# Reading an antibody interface on a restriction endonuclease

The target is a restriction endonuclease from Halobacteriales, or possibly one domain of it. Its site is mostly helical, mixing hydrophobic and charged side chains, with a few loop residues alongside.

Target sequence: MDVVGHADEHFVAVELEWRRADPVNNTAKLLYYVDEGELDDYDRISVFQVFTGYYDLASGGISSKREIAEFVGDVAADSFSQVSFSPVTFGLEPPKRGGEWPEEWEAVAEETVEKIVRRV

Starting antibody Fv: VH: EVQLVESGGGLVQPGGSLRLSCAASGFNIRYIPMHWVRQAPGKGLEWVASILPLINFAYYADSVKGRFTISADTSKNTAYLQMNSLRAEDTAVYYCARSGDVFDDDLFSAIVYWGQGTLVTVSS VL: DIQMTQSPSSLSASVGDRVTITCRASQDIDDDLAWYQQKPGKAPKLLIYSASTLQSGVPSRFSGSRSGTDFTLTISSLQPEDFATYYCQQDLDFPSPITFGQGTKVEIK

The predicted pose of the binder on its target:
């Protein structure tokens, strides 16, 4: 879990999907904890998967890797009825390792947080 | 100790079927990506299929889609590969394999442990 | 799909030689690459993951490196037990298709 929060019976997790094609590892860790009863105090678990522009196609739309990750989240939610996975777009492409973020990154980060808060 | 033991290989005619088994011990397959990788005689490694039993999600190489089915029975700690409509080019040693532990971030996608392999021969 | 182009397909070397094997990815895969060793009649063995990290129990004469989409496995001083076939594998997250290079056979000269 990259960022977590909770209120009463609702557990909220934010997963950052930067450049990697394995969002399932983060999903597997969460579901392991659910299986082991670590989150039994919550009756609602919301996971927001934040995908950067790395997953955007130049032609418009989203990459097949993001589509697969969203599909796997949906399959997992079918198996774990208290868990939901919601995709969220972070509207900038991450720099390559060693690079710098574009200048507008703070504004995009604030916009992204607002999207998540409205959906909690 | 992590162990993976394949079984079920043998001689089969084209168009026939076989079911391979991979009995796992030393870990719980529910939480670990499990893989089948094959190697035709004198050839390189070719990935066949993978499953994450936790969510019963499976995916396949294009060469086997529609003919092969990977599955897991977590109560028996065993993974399976059902192979239907077998062809001569499916002749290979089939390895069962697993990724690293779910908490080994760098190893979750890597194939860390391999079984001994089981030979499938598809021949008239 | 990501293609892994491995070179050379074979090489001959003597004990004590420095051996390098290269693998090129068709697109940026960051450090998500693994190297395997396979001896005849045996299952593959993981040597290196994350491009440059040695797996536990692997001798320090093995090393891996990355330059962009080019990855290199180096054996600094070849030993008799190192004559084997080596495979690279793009090590992208499940459930991405898994792709191996075609292999490099290292033979005694």
């Amino acid at each position: 879990m990259d960022v977590v929060g909770h209120a009463d019976e609702h557990f909220v997790a934010v997963e950052l999907e930067w450049r990697r094609a394995d969002p399932v590892n983060n999903t597997a860790k969460l579901l392991y904890y659910v299986d082991e009863g670590e989150l039994d105090d919550y009756d609602r678990i919301s996971v927001f998967q934040v995908f950067t522009g790395y997953y955007d196609l130049a032609s418009g739309g989203i990459s097949s890797k993001r589509e697969i990750a969203e599909f796997v989240g949906d399959v997992a939610a079918d198996s774990f009825s208290q868990v939901s996975f919601s995709p969220v777009t972070f509207g900038l492409e991450p720099p390559k390792r060693g690079g710098e973020w574009p200048e507008e990154w703070e504004a995009v980060a604030e916009e992204t947080v607002e999207k998540i808060v409205r959906r909690v | 100790e992590v162990q993976l033991v394949e079984s079920g290989g043998g001689l089969v005619q084209p168009g026939g079927s076989l079911r391979l088994s991979c009995a796992a011990s030393g870990f719980n397959i529910r939480y670990i990506p499990m893989h089948w990788v094959r190697q035709a005689p004198g050839k390189g490694l070719e990935w066949v299929a993978s499953i994450l039993p936790l969510i019963n999600f499976a995916y396949y190489a294009d060469s086997v889609k529609g003919r092969f089915t990977i599955s897991a029975d977590t109560s028996k700690n065993t993974a399976y590969l059902q192979m239907n409509s077998l062809r001569a080019e499916d002749t290979a040693v089939y390895y069962c394999a697993r990724s690293g532990d779910v908490f080994d971030d760098d190893l979750f996608s890597a194939i860390v442990y391999w079984g001994q392999g089981t030979l499938v021969t598809v021949s008239s | 799909d990501i293609q892994m182009t491995q070179s050379p397909s074979s090489l001959s070397a003597s004990v004590g030689d420095r051996v390098t094997i290269t693998c090129r990815a068709s697109q940026d895969i960051d450090d998500d690459l693994a190297w395997y060793q396979q001896k005849p009649g045996k299952a593959p063995k993981l040597l290196i993951y994350s491009a440059s990290t040695l797996q536990s129990g692997v001798p320090s004469r093995f090393s891996g490196s990355r330059s962009g989409t080019d990855f290199t496995l180096t054996i600094s001083s070849l030993q008799p037990e190192d004559f084997a076939t080596y495979y690279c594998q793009q090590d992208l997250d499940f459930p991405s298709p898994i792709t191996f290079g075609q292999g490099t056979k290292v033979e005694i000269k």

HC and LC mark the binder's heavy and light chains, each numbered sequentially; residues without these labels belong to the target. All structures and binding effects here, however plausible, are computed and not measured. Each design is compared with the reference, the best design so far.

## HC V102→I + LC D31→W

HC V102 packs against A28 and K29, while LC D31 has no steady target contact. Judge this design: does predicted binding drop?

No, it climbs, and this becomes the reference. HC I102 packs against Y32 and makes a backbone hydrogen bond to N25. LC W31 has no steady contact either, but LC D30 gains a hydrogen bond to Y54 and LC D32 a salt bridge to K65. Either swap could be responsible.

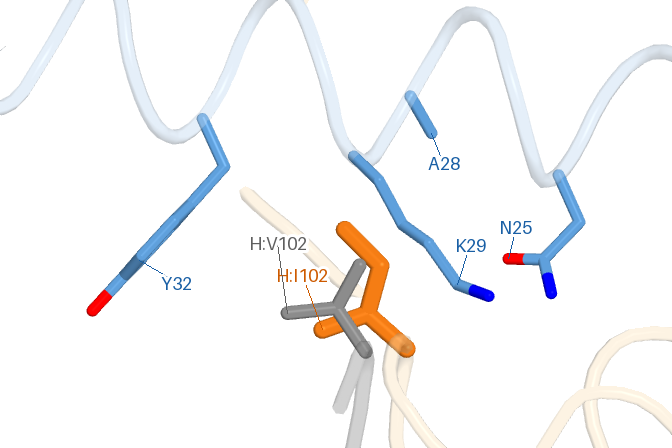
HC V102→I near N25, A28, K29 and Y32, with the old side chain gray, the new one orange and target residues blue. These views use one predicted model apiece and draw its polar contacts as dashes; the text counts only contacts that most of the models share.

## HC S109→N

HC S109 only grazes D22. Is this design predicted to bind more tightly or more loosely than the reference?

Neither; it binds about as well in the model, so serine stays. HC N109 hydrogen-bonds to D22, but that bond may merely replace ones with water.

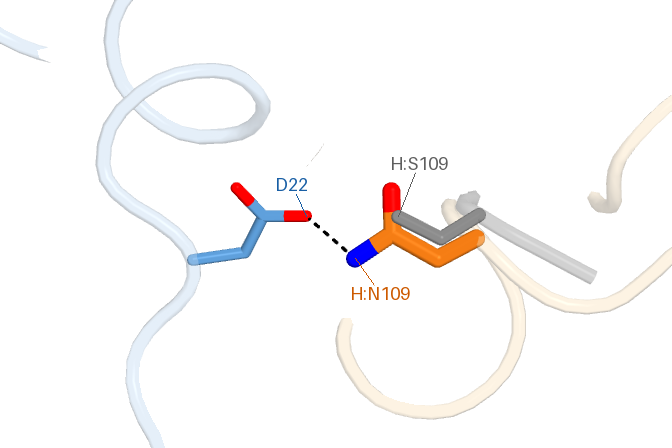
HC S109→N near D22.

## HC F103→Y + LC D32→I

HC F103 lies against K29, Y32 and Y33, and LC D32 pairs with K65. What would you expect these swaps to do to binding?

They are predicted to weaken it, and are dropped. No reliable pose emerges. The added hydroxyl may fit poorly, and isoleucine cannot form a salt bridge, but their effects cannot be separated.

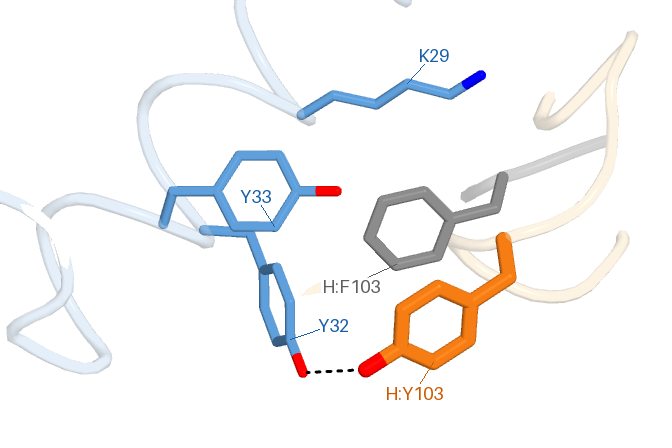
HC F103→Y near K29, Y32 and Y33.

## HC F103→I + LC F94→L

HC F103 packs on K29, Y32 and Y33; LC F94 brushes D22, V24 and I68. Suppose both swaps were present. Would the modelled binder be poorer?

Yes, poorer, with no dependable pose, so both phenylalanines stay. Aliphatic side chains may be poor substitutes for flat rings here, though either loss could be the cause.

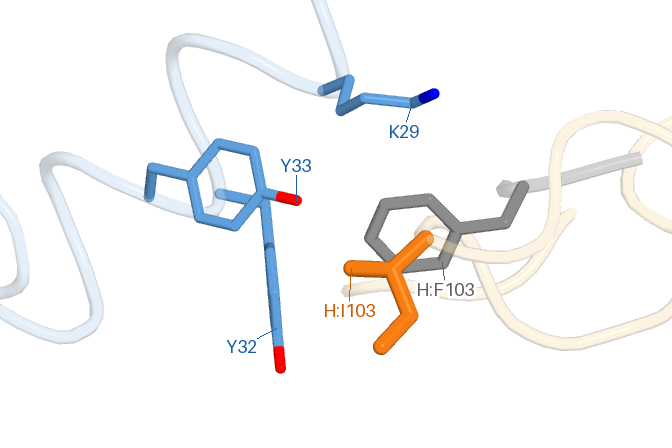
HC F103→I near K29, Y32 and Y33.

## HC Y31→R + LC D93→K

HC Y31 packs against Y32 and D35 and hydrogen-bonds to D35. LC D93 presses against the like-charged D22. Is the binder predicted to attach better after these swaps?

No, far less well, and the reference stands. The pose is too uncertain to read. Positive charges near acidic residues look attractive, but any benefit may be outweighed by losing the tyrosine's packing.

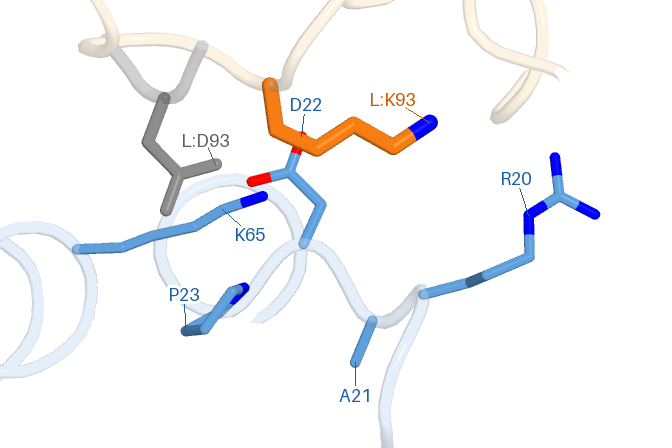
LC D93→K near R20, A21, D22, P23 and K65.

## LC L92→D + LC D93→E

LC L92 lightly touches A21 and K65, and LC D93 sits against D22. Does computed binding drop with this pair?

No, it holds steady, and the reference is unchanged. Both new acids form salt bridges with K65, while LC D32 loses its own. LC D30 trades its bond to Y54 for a salt bridge with R20. The gains and losses seem to cancel.

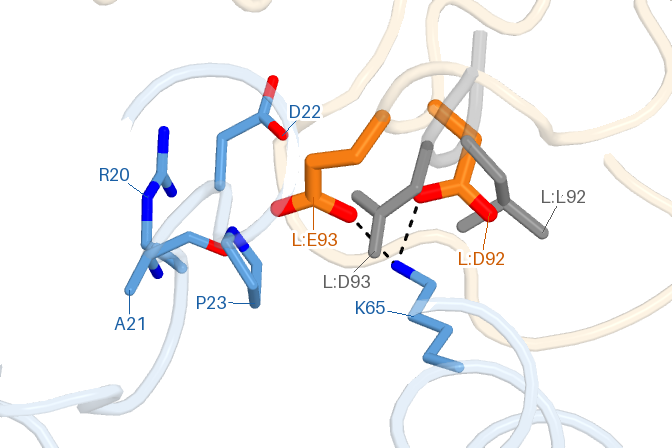
LC L92→D and LC D93→E near R20, A21, D22, P23 and K65.

## HC I102→G + LC D32→Y

HC I102 packs on Y32 and bonds to N25 through a backbone atom; LC D32 pairs with K65. Should we predict tighter or looser binding?

Far looser, so neither swap is kept. The model finds no convincing pose. Glycine removes a packing side chain and may loosen the loop, while tyrosine removes a charge and adds bulk; both could contribute.

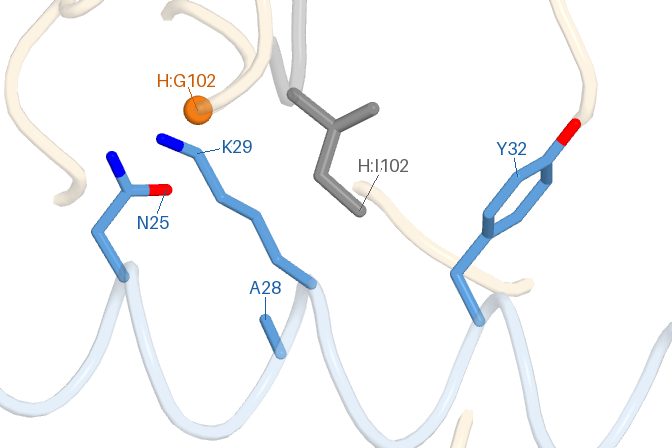
HC I102→G near N25, A28, K29 and Y32.

## HC Y31→V

HC Y31 rests on Y32 and D35, with a hydrogen bond to the latter. What, if anything, would you expect valine to do?

It is predicted to weaken binding greatly, leaving no trustworthy pose, and tyrosine stays. This lone swap shows the position matters. Valine probably lacks both the reach and the hydrogen bond, and losing this tyrosine could also explain the design with HC R31.

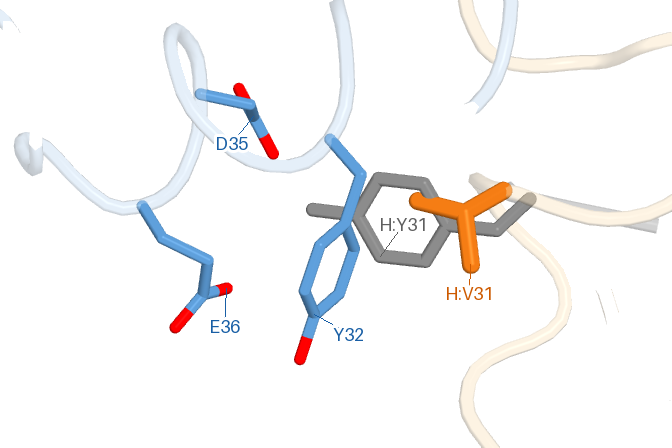
HC Y31→V near Y32, D35 and E36.

## HC A110→T + LC D93→A

HC A110 has no steady target contact, and LC D93 crowds the negative charge of D22. With both replaced, would the predicted binder be poorer?

No, better, and it becomes the reference. LC A93 only skims D22, HC T110 still lacks a steady contact, and HC D105 loses its hydrogen bond to N25. Relief of charge repulsion is a plausible reason, though threonine could help indirectly.

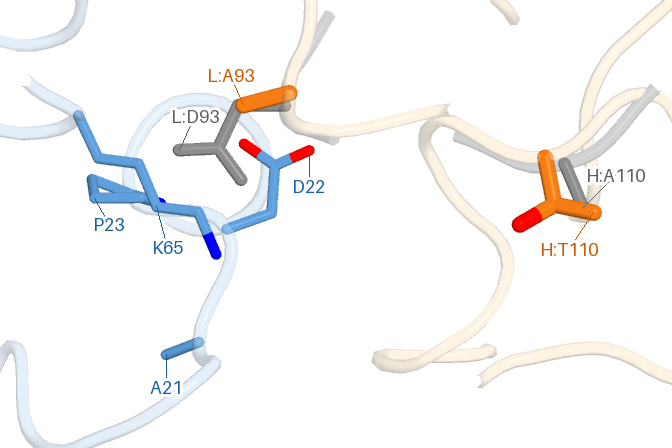
LC D93→A and HC A110→T, with A21, D22, P23 and K65 drawn.

## LC L92→Y + LC P95→G

LC L92 now packs against K65, and LC P95 against I68 and V72. Does the modelled binder attach better after these swaps?

Yes, and both enter the reference. LC Y92 keeps the packing and adds a backbone hydrogen bond to K65, while LC G95 hardly reaches I68. LC F94 gains a backbone hydrogen bond to D22, and HC F57 packs on V72. The ring, a more flexible loop, or both may improve the seating.

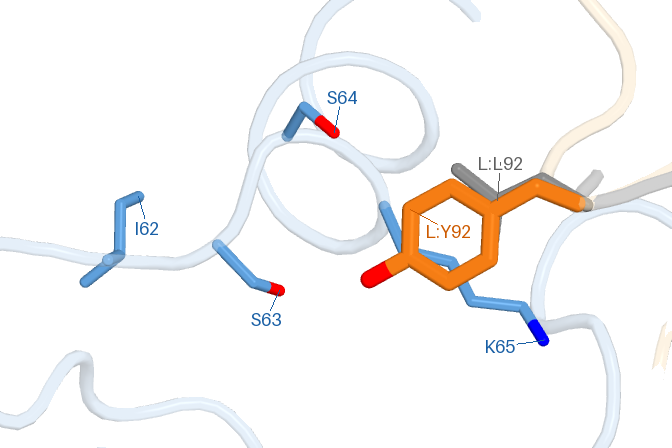
LC L92→Y near I62, S63, S64 and K65.

## LC D30→N + LC G95→A

LC D30 hydrogen-bonds to Y54, and LC G95 just brushes I68. Judge this pair: does predicted binding drop?

Yes, it drops, and both are discarded. LC N30 keeps the bond to Y54, and LC A95 grazes I68 and V72. These contacts do not explain the decline; the lost charge or reduced backbone freedom might.

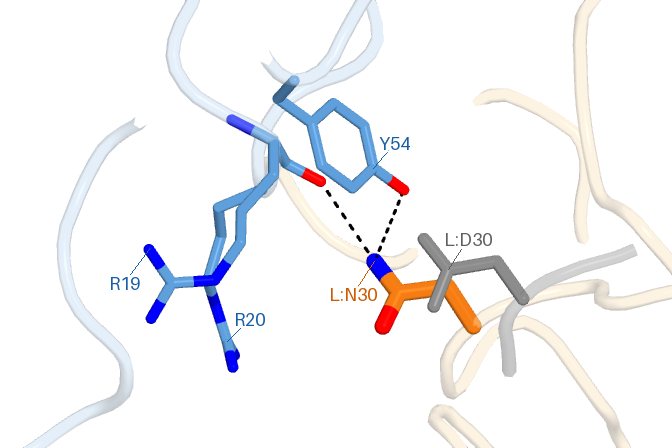
LC D30→N near R19, R20 and Y54.

## HC F108→L + LC F94→N

HC F108 covers V24, N25 and A28. LC F94 packs on V24 and makes a backbone hydrogen bond to D22. Is computed binding tighter or looser with these swaps?

Much looser, so the reference stands. HC L108 packs only on N25, whereas LC N94 keeps both contacts and adds a hydrogen bond to N25. HC I102 loses its bond to N25, and HC L54 shifts from A28 to D35. New contacts from HC Y31 to E36 and LC S96 to I68 do not compensate. Removing both rings probably unsettles the central packing.

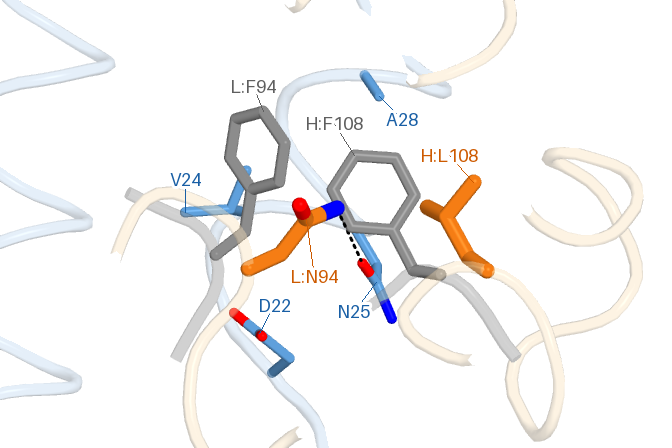
LC F94→N and HC F108→L near D22, V24, N25 and A28.

## LC D32→N + LC Y92→F

LC D32 forms a salt bridge with K65, which LC Y92 holds through packing and a backbone hydrogen bond. What would you expect these swaps to do?

Next to nothing, by the prediction, and the reference stays. LC F92 preserves both contacts, while LC N32 scarcely meets K65. Neither the hydroxyl nor the salt bridge appears essential, unless their effects offset each other.

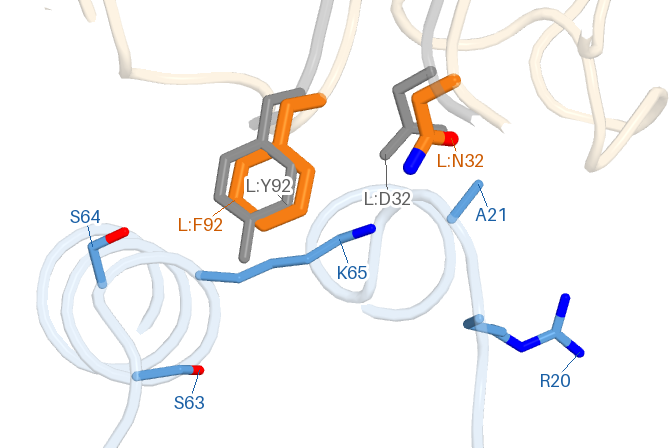
LC Y92→F and LC D32→N near R20, A21, S63, S64 and K65.

## HC L54→I

HC L54 packs against A28, L31 and F80. Suppose it were isoleucine. Would predicted binding be poorer?

No, better, making this the reference. HC I54 keeps L31 and F80 but leaves A28; LC F94 gains packing on D22, and HC F57 loses V75. The gain belongs to this swap alone, perhaps because earlier branching suits the hydrophobic patch, though the contacts do not settle it.

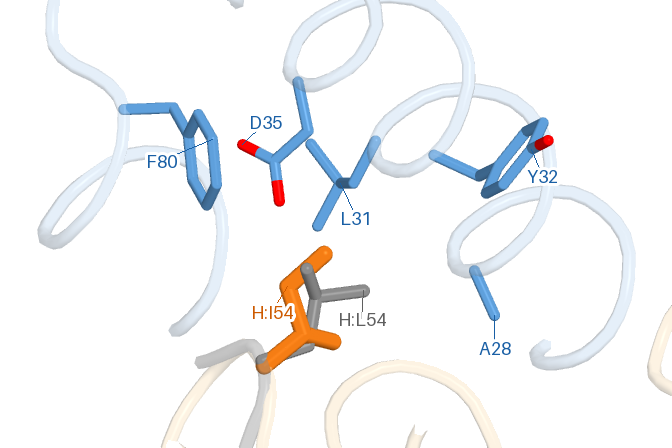
HC L54→I near A28, L31, Y32, D35 and F80.

## HC F57→K + LC S96→L

HC F57 lies against F71 and V72, and LC S96 skims I68. Is this design predicted to attach better?

No, less well, so it is set aside. HC K57 retains only F71, LC L96 grazes S64, and LC F94 loses its packing on D22. Lysine probably suits this nonpolar surface poorly, though the leucine may share the blame.

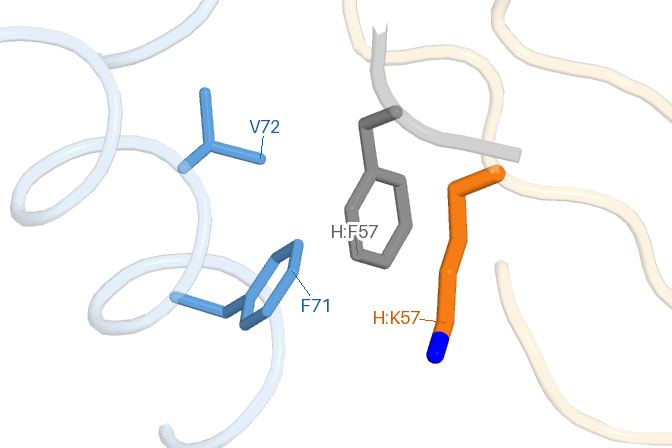
HC F57→K near F71 and V72.

## The best design and what the target wants

The best design carries HC L54→I + HC V102→I + HC A110→T + LC D31→W + LC L92→Y + LC D93→A + LC P95→G. It is predicted to bind far better than the start, with moderate confidence in the modelled interface.

Final sequence: VH: EVQLVESGGGLVQPGGSLRLSCAASGFNIRYIPMHWVRQAPGKGLEWVASILPIINFAYYADSVKGRFTISADTSKNTAYLQMNSLRAEDTAVYYCARSGDIFDDDLFSTIVYWGQGTLVTVSS VL: DIQMTQSPSSLSASVGDRVTITCRASQDIDWDLAWYQQKPGKAPKLLIYSASTLQSGVPSRFSGSRSGTDFTLTISSLQPEDFATYYCQQDYAFGSPITFGQGTKVEIK

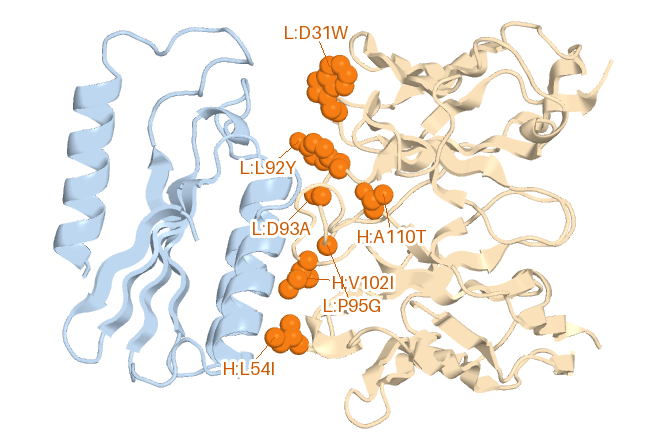
The final complex, with the target pale blue, the binder pale orange and side chains that differ from the start as orange spheres.

The predictions favor aromatic packing on the helix running from V24 to D35. The clearest case is tyrosine at HC 31, against Y32 and D35. Paired swaps also support phenylalanine at HC 103, HC 108 and LC 94, and isoleucine at HC 102. The neighboring hydrophobic surface favors isoleucine at HC 54, against L31 and F80, and probably phenylalanine at HC 57, against F71 and V72.

On the light chain, the predictions lean toward a ring at LC 92 beside K65, a small neutral residue at LC 93 and glycine at LC 95. Salt bridges from HC R30 to D35 and from HC D105 to R20 and K29 are present but untested. They argue against shrinking the central aromatics, crowding D22 with negative charge, or assuming that an added polar contact will strengthen binding.